The starting design is an 83-residue minibinder that lays its second strand against the strands of a bacterial amino acid-binding protein. All structures and binding effects described here are predicted by computation, not measured in a laboratory.

Target sequence: MKDICLVQNNRPSLLVDIGLTLGKVGVNIEGLSHSSVDELAIVHFLVEDVQVAVDALAEIGIESAVVSDVFVFDKDAENVTGKSGSFGQICNTLVEHNLTIKFGYPAENNRFVFGIDDIEKATELLSSVS

Starting design: SKAAIIARNKARLRAAAEKWGDSAKDALKEVLDFLDGEDSDKRDYDPAWGFRDVDGGKTTHTLVVLYWDKKTNTPAAYKVTFS

A model of the two together, with the target as the first chain:
């Protein structure tokens, strides 16, 4: 799975157009973040079939998409779902080991998506077998 | 480094403007001048963007620099839009 980032004018139908366009081509949005700065929308979302998503968006004139690899943290697998303070502890672990969190958003099935500078290191720090 | 981030953002803005040809020349100059401005040391830059938007049959082009403004402790944007 990968993140798609795009920047567009924050027009009222932007998320509608993204969601319906990807739905037509069978791409599920597994997580999404939308924010705005000075009437610009910054949108991140998680998909499995990245190239199909990028091509579909280009057909409706959205050509600004940038693809990134991400660290997907599974809260259920790590037994932290619903535990207060656990998100802060997870972020502190990353920062203490000199990792930079570039972006983050929740995803389906109690996952959290981290855009991060070293995914392998984040995985070693936060993915437990015990 | 900040110098490397600014250089990368300038390259992104030039590449976007090149796709749009001579009509982007003044907009490109404005955003490059912003990056070279005296207040640049007071900003933490994110990646710059160029994008086209079509709304109601009208096409606009935008060059934008996103940053954290250390003076106000807020996210901010410097953008130039043209038709």
């Amino acid at each position: 799975m990968k993140d798609i980032c795009l920047v567009q004018n924050n027009r009222p139908s932007l998320l509608v157009d993204i969601g319906l366009t990807l739905g037509k081509v069978g791409v599920n949005i597994e997580g999404l973040s939308h924010s705005s700065v000075d009437e610009l929308a910054i949108v991140h979302f998680l998909v499995e079939d990245v190239q199909v998503a990028v091509d579909a968006l280009a057909e409706i004139g959205i050509e600004s998409a940038v693809v990134s690899d991400v660290f997907v943290f599974d809260k259920d697998a790590e037994n932290v779902t619903g535990k207060s303070g656990s998100f802060g502890q997870i972020c502190n672990t990353l920062v203490e080991h000199n990792l930079t969190i570039k972006f983050g958003y929740p995803a389906e099935n109690n996952r959290f998506v981290f855009g991060i500078d070293d995914i392998e290191k984040a995985t070693e720090l936060l993915s437990s077998v015990s | 480094s900040k110098a490397a981030i600014i250089a990368r953002n300038k390259a992104r803005l030039r590449a976007a403007a090149e796709k749009w040809g001579d009509s982007a020349k003044d907009a490109l100059k404005e955003v490059l001048d912003f990056l070279d401005g005296e207040d640049s040391d007071k900003r933490d830059y994110d990646p710059a963007w160029g994008f086209r938007d079509v709304d109601g049959g009208k096409t606009t082009h935008t060059l934008v620099v996103l940053y954290w403004d250390k003076k106000t402790n807020t996210p901010a944007a410097y953008k130039v839009t043209f038709s």

On that second strand, Trp49 and Phe51 cover a patch around target Val7, while Arg52 and Asp53 add polar contacts. From the third and fourth strands, Val64, Leu66 and Lys79 cover target Leu40 and Ile42. Each trial modifies the parent sequence, meaning the best binder design so far.

## Trial 1: Trp49Phe/Arg52Asn

Trp49 rests on target Cys5, Leu6, Val7, Ser64 and Val66, and the Arg52 backbone hydrogen-bonds to target Gln8. The short version for Trp49Phe/Arg52Asn: likely worse binding. No reliable complex emerges, so contacts cannot show which substitution is responsible.

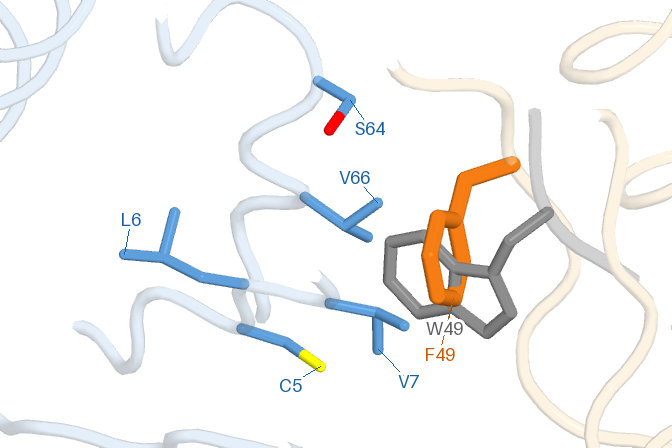
Trp49Phe, with the old side chain gray, the new one orange, and target Cys5, Leu6, Val7, Ser64 and Val66 blue. In every panel, a dashed line is a polar contact in that particular model; the text follows the consensus of the predictions, so the two can differ.

## Trial 2: Trp49Phe/Ala77Lys

The same ring change accompanies a lysine at fourth-strand Ala77, which grazes target Val37, Asp38 and Leu40. If Trp49Phe/Ala77Lys is made, binding is likely to be much poorer. The binder's placement becomes uncertain; lysine may be too long for this site.

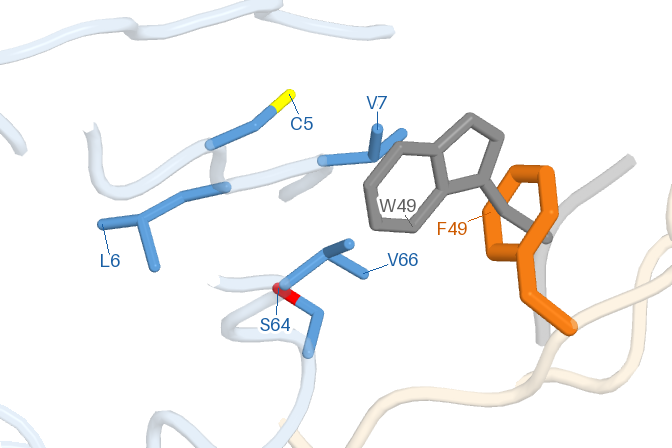
Trp49Phe beside target Cys5, Val7 and Val66.

## Trial 3: Ala77Ile/Lys79Ile

Ala77 skims target Leu40, and Lys79 leans on it. Ala77Ile/Lys79Ile puts branched hydrophobic side chains at both positions, and predicted affinity falls sharply. With no dependable model of the complex, crowding is only a possible explanation.

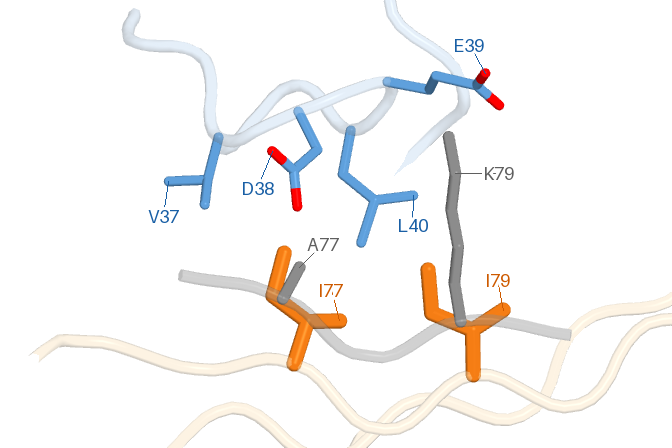
Ala77Ile/Lys79Ile near target Val37, Asp38, Glu39 and Leu40.

## Trial 4: Leu66Val/Ala77Leu

Leu66 touches target Ile42, while Ala77 sits close to target Val37. In predicted binding, Leu66Val/Ala77Leu is a large step backward. The variant has no convincing bound position. Every larger residue tried at 77 accompanies a heavy loss, suggesting limited room, though none is tested alone.

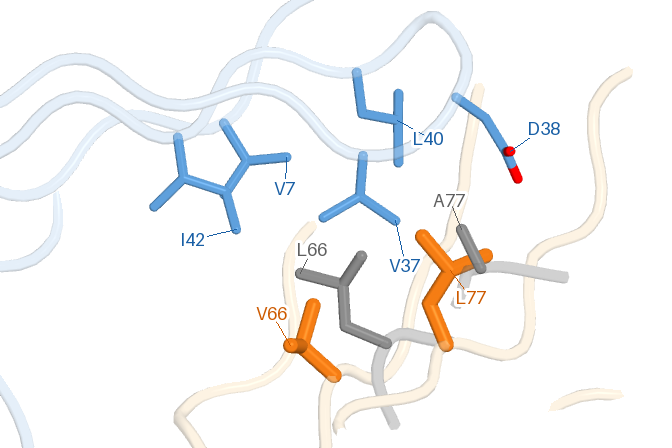
Leu66Val/Ala77Leu with target Val7, Val37, Leu40 and Ile42.

## Trial 5: Phe51His/Val64Ile

Phe51 lies against target Val7, Gln8, Asn9 and Leu40, sharing the last with binder Val64. With Phe51His/Val64Ile in place, the target is expected to be engaged far less well. The new contacts are unresolved, but a polar histidine plausibly suits this partly greasy surface poorly.

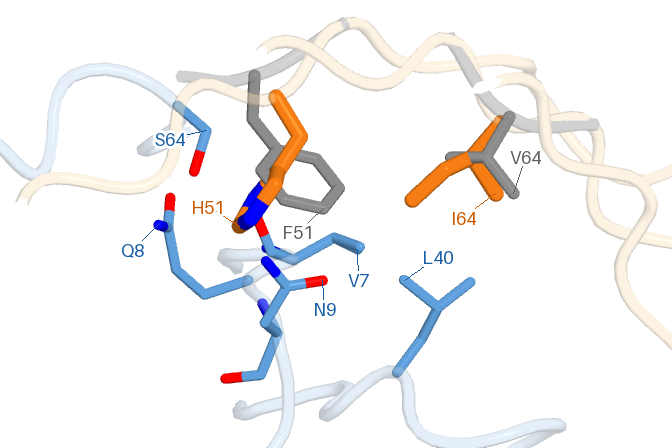
Phe51His/Val64Ile overlaid on the parent's pose, near target Val7, Asn9 and Leu40.

## Trial 6: Trp49Phe/Gly50Ala

Trp49 spans target Cys5 to Val7, Ser64 and Val66, while Gly50 only brushes target Ser64. What Trp49Phe/Gly50Ala is predicted to do to binding is improve it, and both substitutions enter the parent sequence.

Phe49 keeps all the ring's contacts except target Ser64, which now forms a backbone-to-backbone hydrogen bond with Ala50. Binder Arg52 pairs likewise with target Gly61, and binder Trp20 and Pro47 reach target Glu63 and Val66, although Val64 leaves target Leu40. Alanine, less flexible than glycine, may steady the strand for pairing. Since Phe49 also appears in two losing variants, its partner substitution seems to matter.

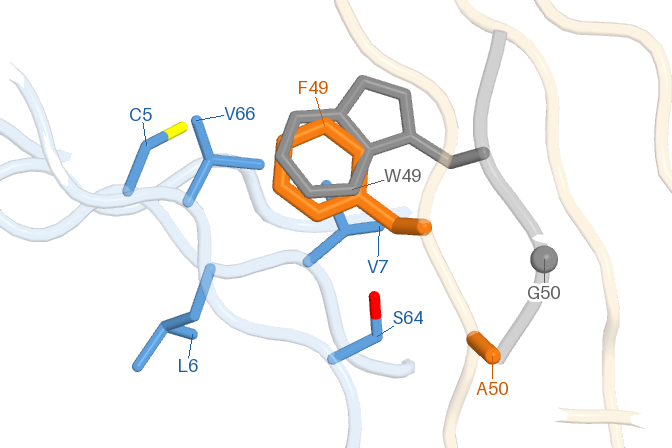
Trp49Phe/Gly50Ala against target Cys5, Val7, Ser64 and Val66.

## Trial 7: Phe49Arg/Ala50Leu

Phe49 covers target Cys5, Leu6, Val7 and Val66, and Ala50 pairs with target Ser64. The short version for Phe49Arg/Ala50Leu: likely much worse binding. No trustworthy pose results. Burying a charge on this hydrophobic patch is probably costly, and leucine may add crowding.

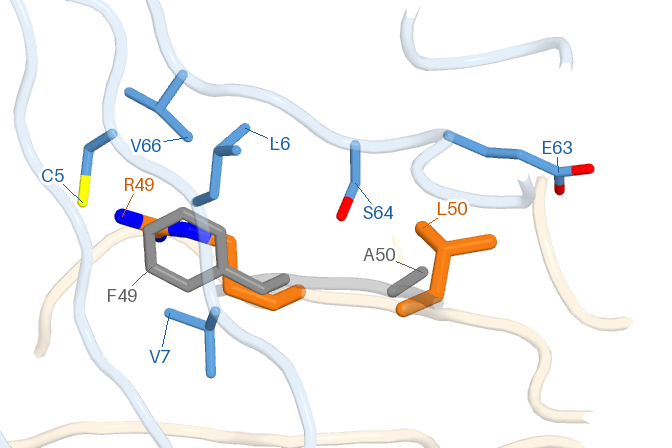
Phe49Arg/Ala50Leu near target Val7, Glu63, Ser64 and Val66.

## Trial 8: Arg12His/Arg52Tyr

Arg12, on the first helix, touches target Val66. Arg52 hydrogen-bonds to target Gln8 and Gly61 and forms a salt bridge with Glu63. If Arg12His/Arg52Tyr is made, binding is likely to be far poorer. The bound arrangement is unclear, but removing two positive charges near an acidic stretch of the target may contribute.

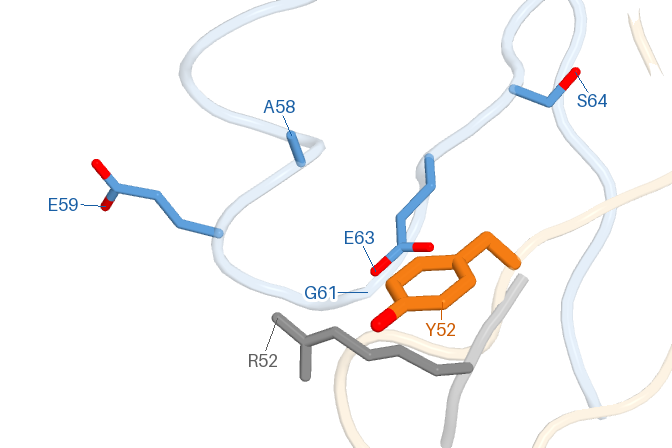
Arg52Tyr overlaid on the parent's pose, beside target Glu59, Gly61 and Glu63.

## Trial 9: Phe49Tyr/Leu63Phe

Phe49 sits on the hydrophobic patch, whereas third-strand Leu63 makes no lasting target contact. The binder is modified through Phe49Tyr/Leu63Phe, and its computed affinity drops steeply. Tyr49 loses target Leu6, Ala50 its bond to target Ser64, and Trp20 its packing against target Glu63. The added hydroxyl may displace the strand, or Phe63 may disturb the binder's fold.

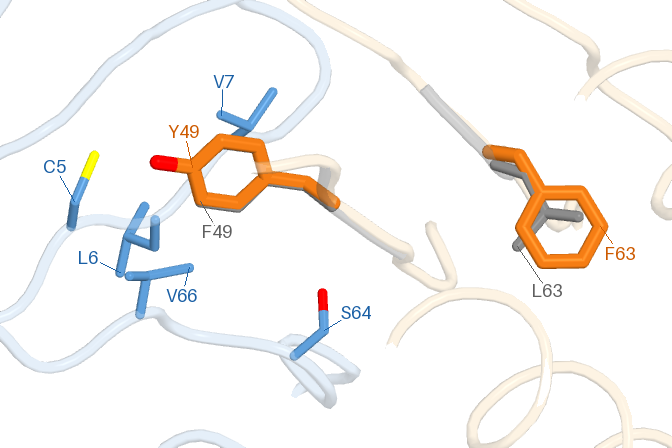
Phe49Tyr/Leu63Phe with target Cys5, Leu6, Val7 and Val66.

## Trial 10: Asp53Gly/Lys79Ser

Asp53 hydrogen-bonds to target Asn9, and Lys79 lies along target Leu40 while forming a salt bridge with Glu39. For predicted binding, Asp53Gly/Lys79Ser is a step backward. Neither new residue holds the target. Val64 regains target Leu40, but backbone bonds to target Ser64 and Gln8 disappear, suggesting that one or both old side chains help align the binder.

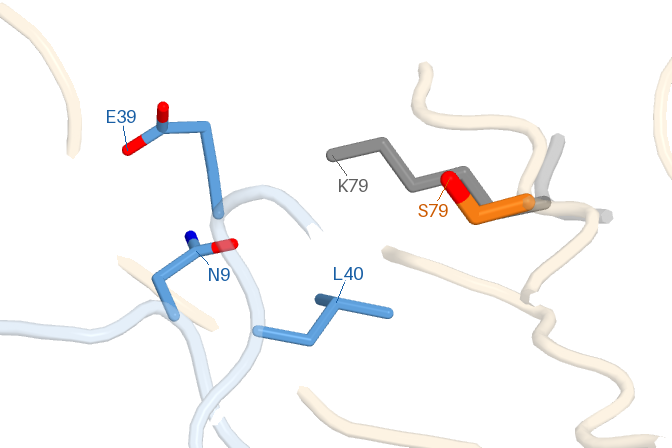
Lys79Ser near target Asn9, Glu39 and Leu40.

## Trial 11: Phe49Glu/Asp53His

Phe49 contacts the patch around target Val7, and Asp53 bonds to target Asn9. With Phe49Glu/Asp53His in place, modelled binding is far weaker than in the parent sequence. The binder cannot be placed with confidence. As with arginine, a charge at 49 probably mismatches the nonpolar surface.

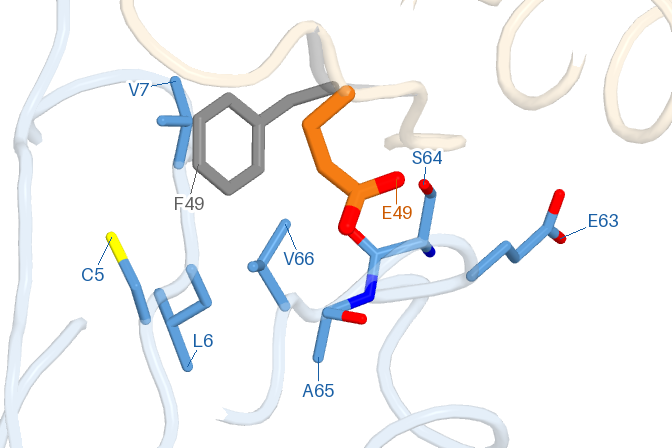
Phe49Glu overlaid on the parent's pose, facing target Cys5, Leu6, Val7 and Val66.

## Trial 12: Arg12Ala/Phe51Met

Arg12 meets target Val66, and Phe51 covers target Val7 to Asn9 and Leu40. The expected effect of Arg12Ala/Phe51Met is to reduce binding greatly. Ala12 loses contact, and Met51 keeps only target Gln8 and Leu40. Val64 returns to target Leu40, but Trp20's packing and the backbone bonds to target Ser64 and Gln8 go. Flexible methionine may support the strand less well than a flat ring.

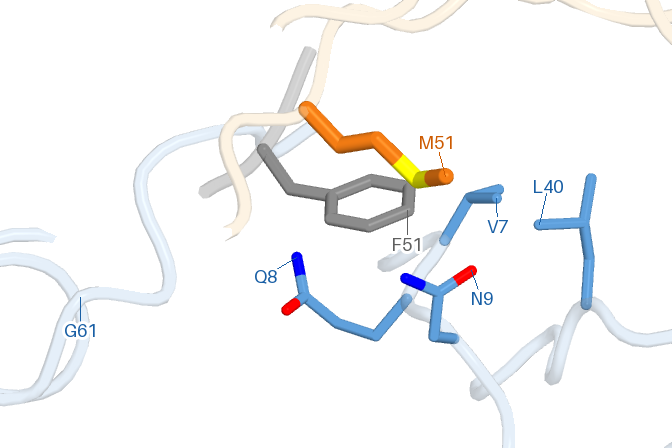
Phe51Met among target Val7, Gln8, Asn9 and Leu40.

## Trial 13: Trp20His/Pro75Lys

Trp20, on the first helix, presses against target Glu63 and hydrogen-bonds to it. Pro75, on the fourth strand, hardly reaches target Val37. The short version for Trp20His/Pro75Lys: likely much better binding. Both substitutions join the parent sequence.

His20 only grazes target Glu63, while Lys75 settles onto target Val37 and Val64 recovers target Leu40. Replacing proline may regularize the strand, and lysine brings positive charge toward the target's acidic Asp38 and Glu39 loop. The smaller histidine might also allow a closer fit; the two effects cannot be separated.

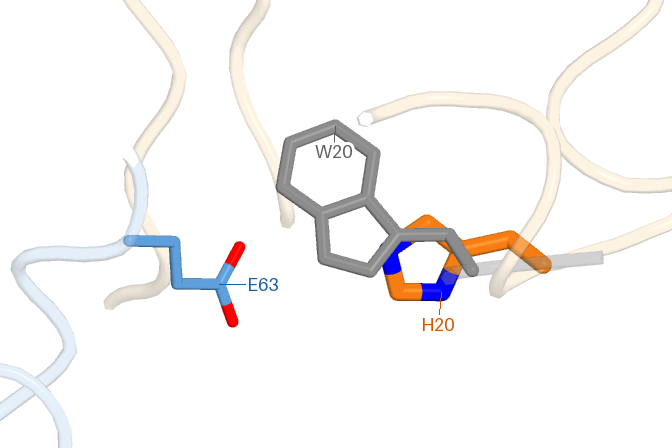
Trp20His beside target Glu63.

## Trial 14: Tyr45Phe/Arg52Asn

First-strand Tyr45 has no stable target contact. Arg52 now hydrogen-bonds to the backbone of target Ala58 and Glu59, besides holding Gln8, Gly61 and Glu63. If Tyr45Phe/Arg52Asn is made, binding is likely to be much poorer. Asn52 makes just a hydrogen bond to target Glu63. Short and neutral, it seems unable to replace arginine's reach and charge.

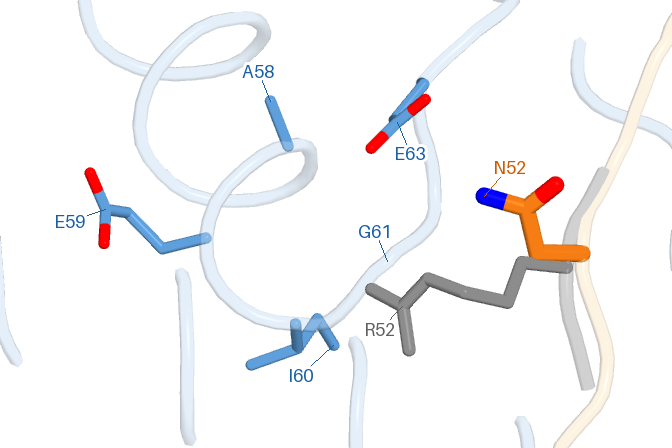
Arg52Asn with target Ala58, Glu59, Gly61 and Glu63.

## Trial 15: Arg52Asn/Asp53Glu

Arg52 reaches the target helix at Ala58 and Glu59, and Asp53 bonds to target Asn9. Arg52Asn/Asp53Glu alters both, and predicted affinity falls. Asn52 contacts target Gly61 and Glu63, and Glu53 keeps its Asn9 partner. The helix bonds, the Glu63 salt bridge and Arg12's bond to target Ser64 are gone, which may explain the decline.

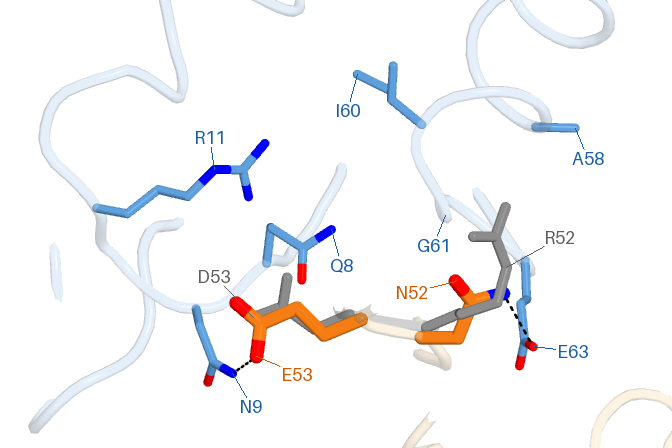
Arg52Asn/Asp53Glu near target Gln8, Asn9, Gly61 and Glu63.

## Trial 16: Arg52Asn/Lys71Glu

Arg52 links the target helix with target Gly61 and Glu63, while loop residue Lys71 has no persistent target partner. In computed binding, Arg52Asn/Lys71Glu is a major setback. Asn52 merely skims target Gly61 and Glu63, and Arg12 again releases target Ser64. Losing arginine's network is the likely cause, perhaps compounded by added negative charge against an acidic target.

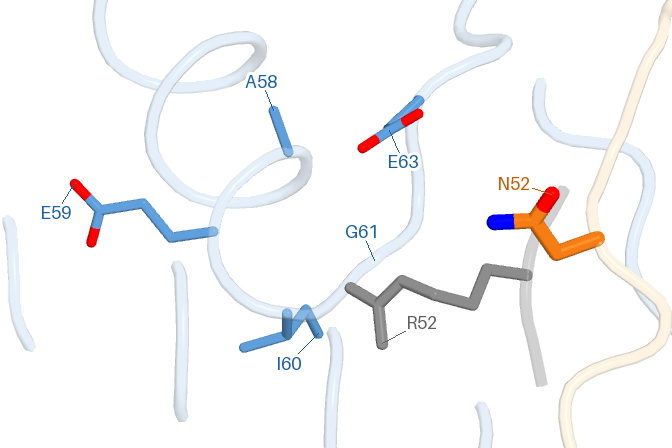
Arg52Asn beside target Ala58, Ile60, Gly61 and Glu63.

## Trial 17: Asp53Glu/Ala76Arg

Asp53 bonds to target Asn9, and fourth-strand Ala76 brushes target Val37. With Asp53Glu/Ala76Arg in place, the target is predicted to be held less well. Arg76 adds no contact, while Glu53 gains packing against target Asn9 and a salt bridge with target Arg11. However, Ala50 and Arg52 lose backbone bonds to target Glu63 and Gln8, respectively, so the gains may come at the expense of strand alignment.

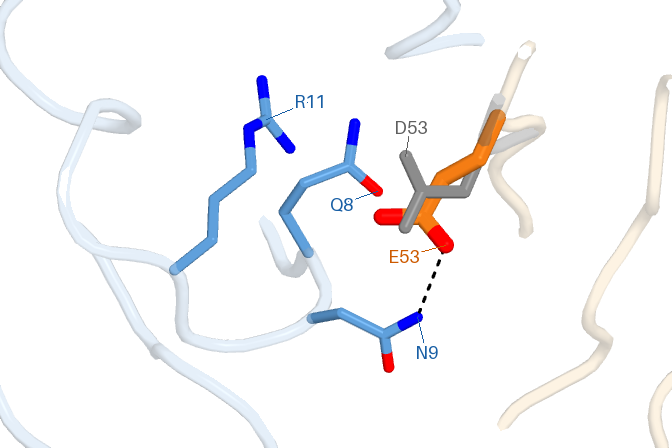
Asp53Glu with target Gln8, Asn9 and Arg11.

## Trial 18: Glu38Pro/Arg52Asn

Binder Glu38 lies in a loop without regular target contact, whereas Arg52 grips the target helix and Glu63. What Glu38Pro/Arg52Asn does to predicted binding is reduce it. Asn52 manages hydrogen bonds to target Gln8, Gly61 and Glu63, pointing to the missing helix bonds and salt bridge as the probable cost.

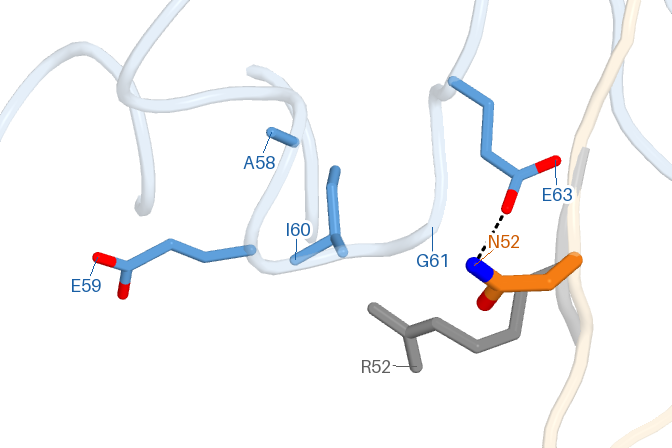
Arg52Asn facing target Ala58, Glu59, Gly61 and Glu63.

## Trial 19: Leu35Tyr/Arg52Asn

Leu35, on the binder's second helix, makes no sustained target contact, and Arg52 holds its network around target Gly61. The short version for Leu35Tyr/Arg52Asn: likely far worse binding. Asn52 is left with only a hydrogen bond to target Glu63. That probably accounts for much of the loss, though tyrosine could also strain the fold.

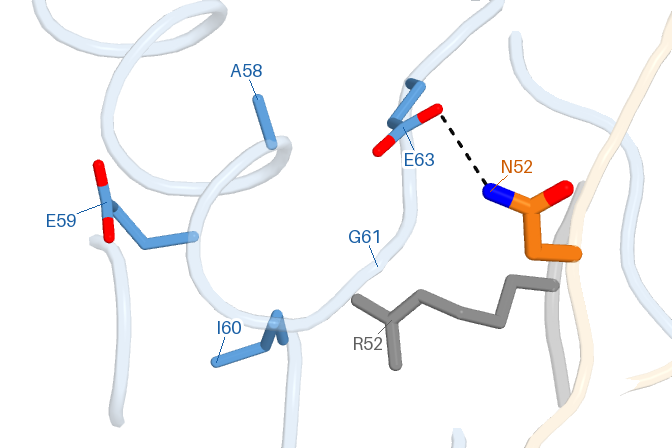
Arg52Asn near target Glu59, Ile60, Gly61 and Glu63.

## What the target favors

The best design is the one from trial 13, carrying Trp20His/Trp49Phe/Gly50Ala/Pro75Lys. Its interface is modelled with confidence, and it is predicted to bind far better than the starting design.

Final sequence: SKAAIIARNKARLRAAAEKHGDSAKDALKEVLDFLDGEDSDKRDYDPAFAFRDVDGGKTTHTLVVLYWDKKTNTKAAYKVTFS

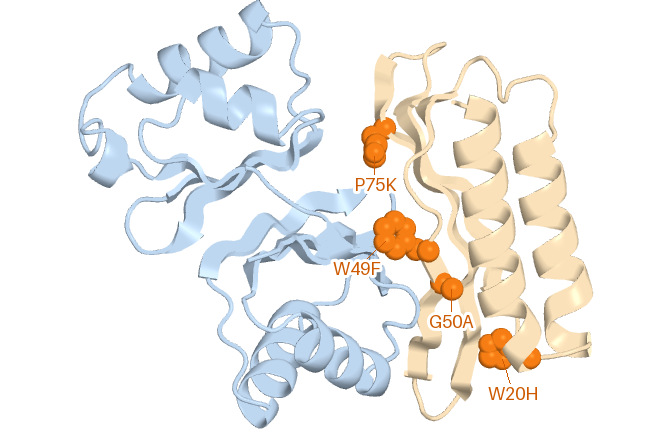
The final complex, with the target pale blue, the binder pale orange and the substituted side chains as orange spheres.

The predictions favor a second strand whose backbone pairs with target Gly61 and Glu63. They favor phenylalanines at binder positions 49 and 51 over the patch around target Val7, with a small alanine between them. Arginine at 52 reaches both the target helix and Glu63, and a short aspartate at 53 meets target Asn9. Alongside, hydrophobic Val64 and Leu66 cover target Leu40 and Ile42, while Lys75 and Lys79 meet target Val37 and Glu39. On the first helix, Arg12 bonds to target Ser64, and histidine suffices at 20.

Because every trial pairs two substitutions, these single-position preferences remain inferences. The predictions argue against charged or more polar side chains at 49 and 51, losing the ring at 51, replacing Arg52, enlarging Ala77, and gaining side-chain contacts at the price of backbone hydrogen bonds.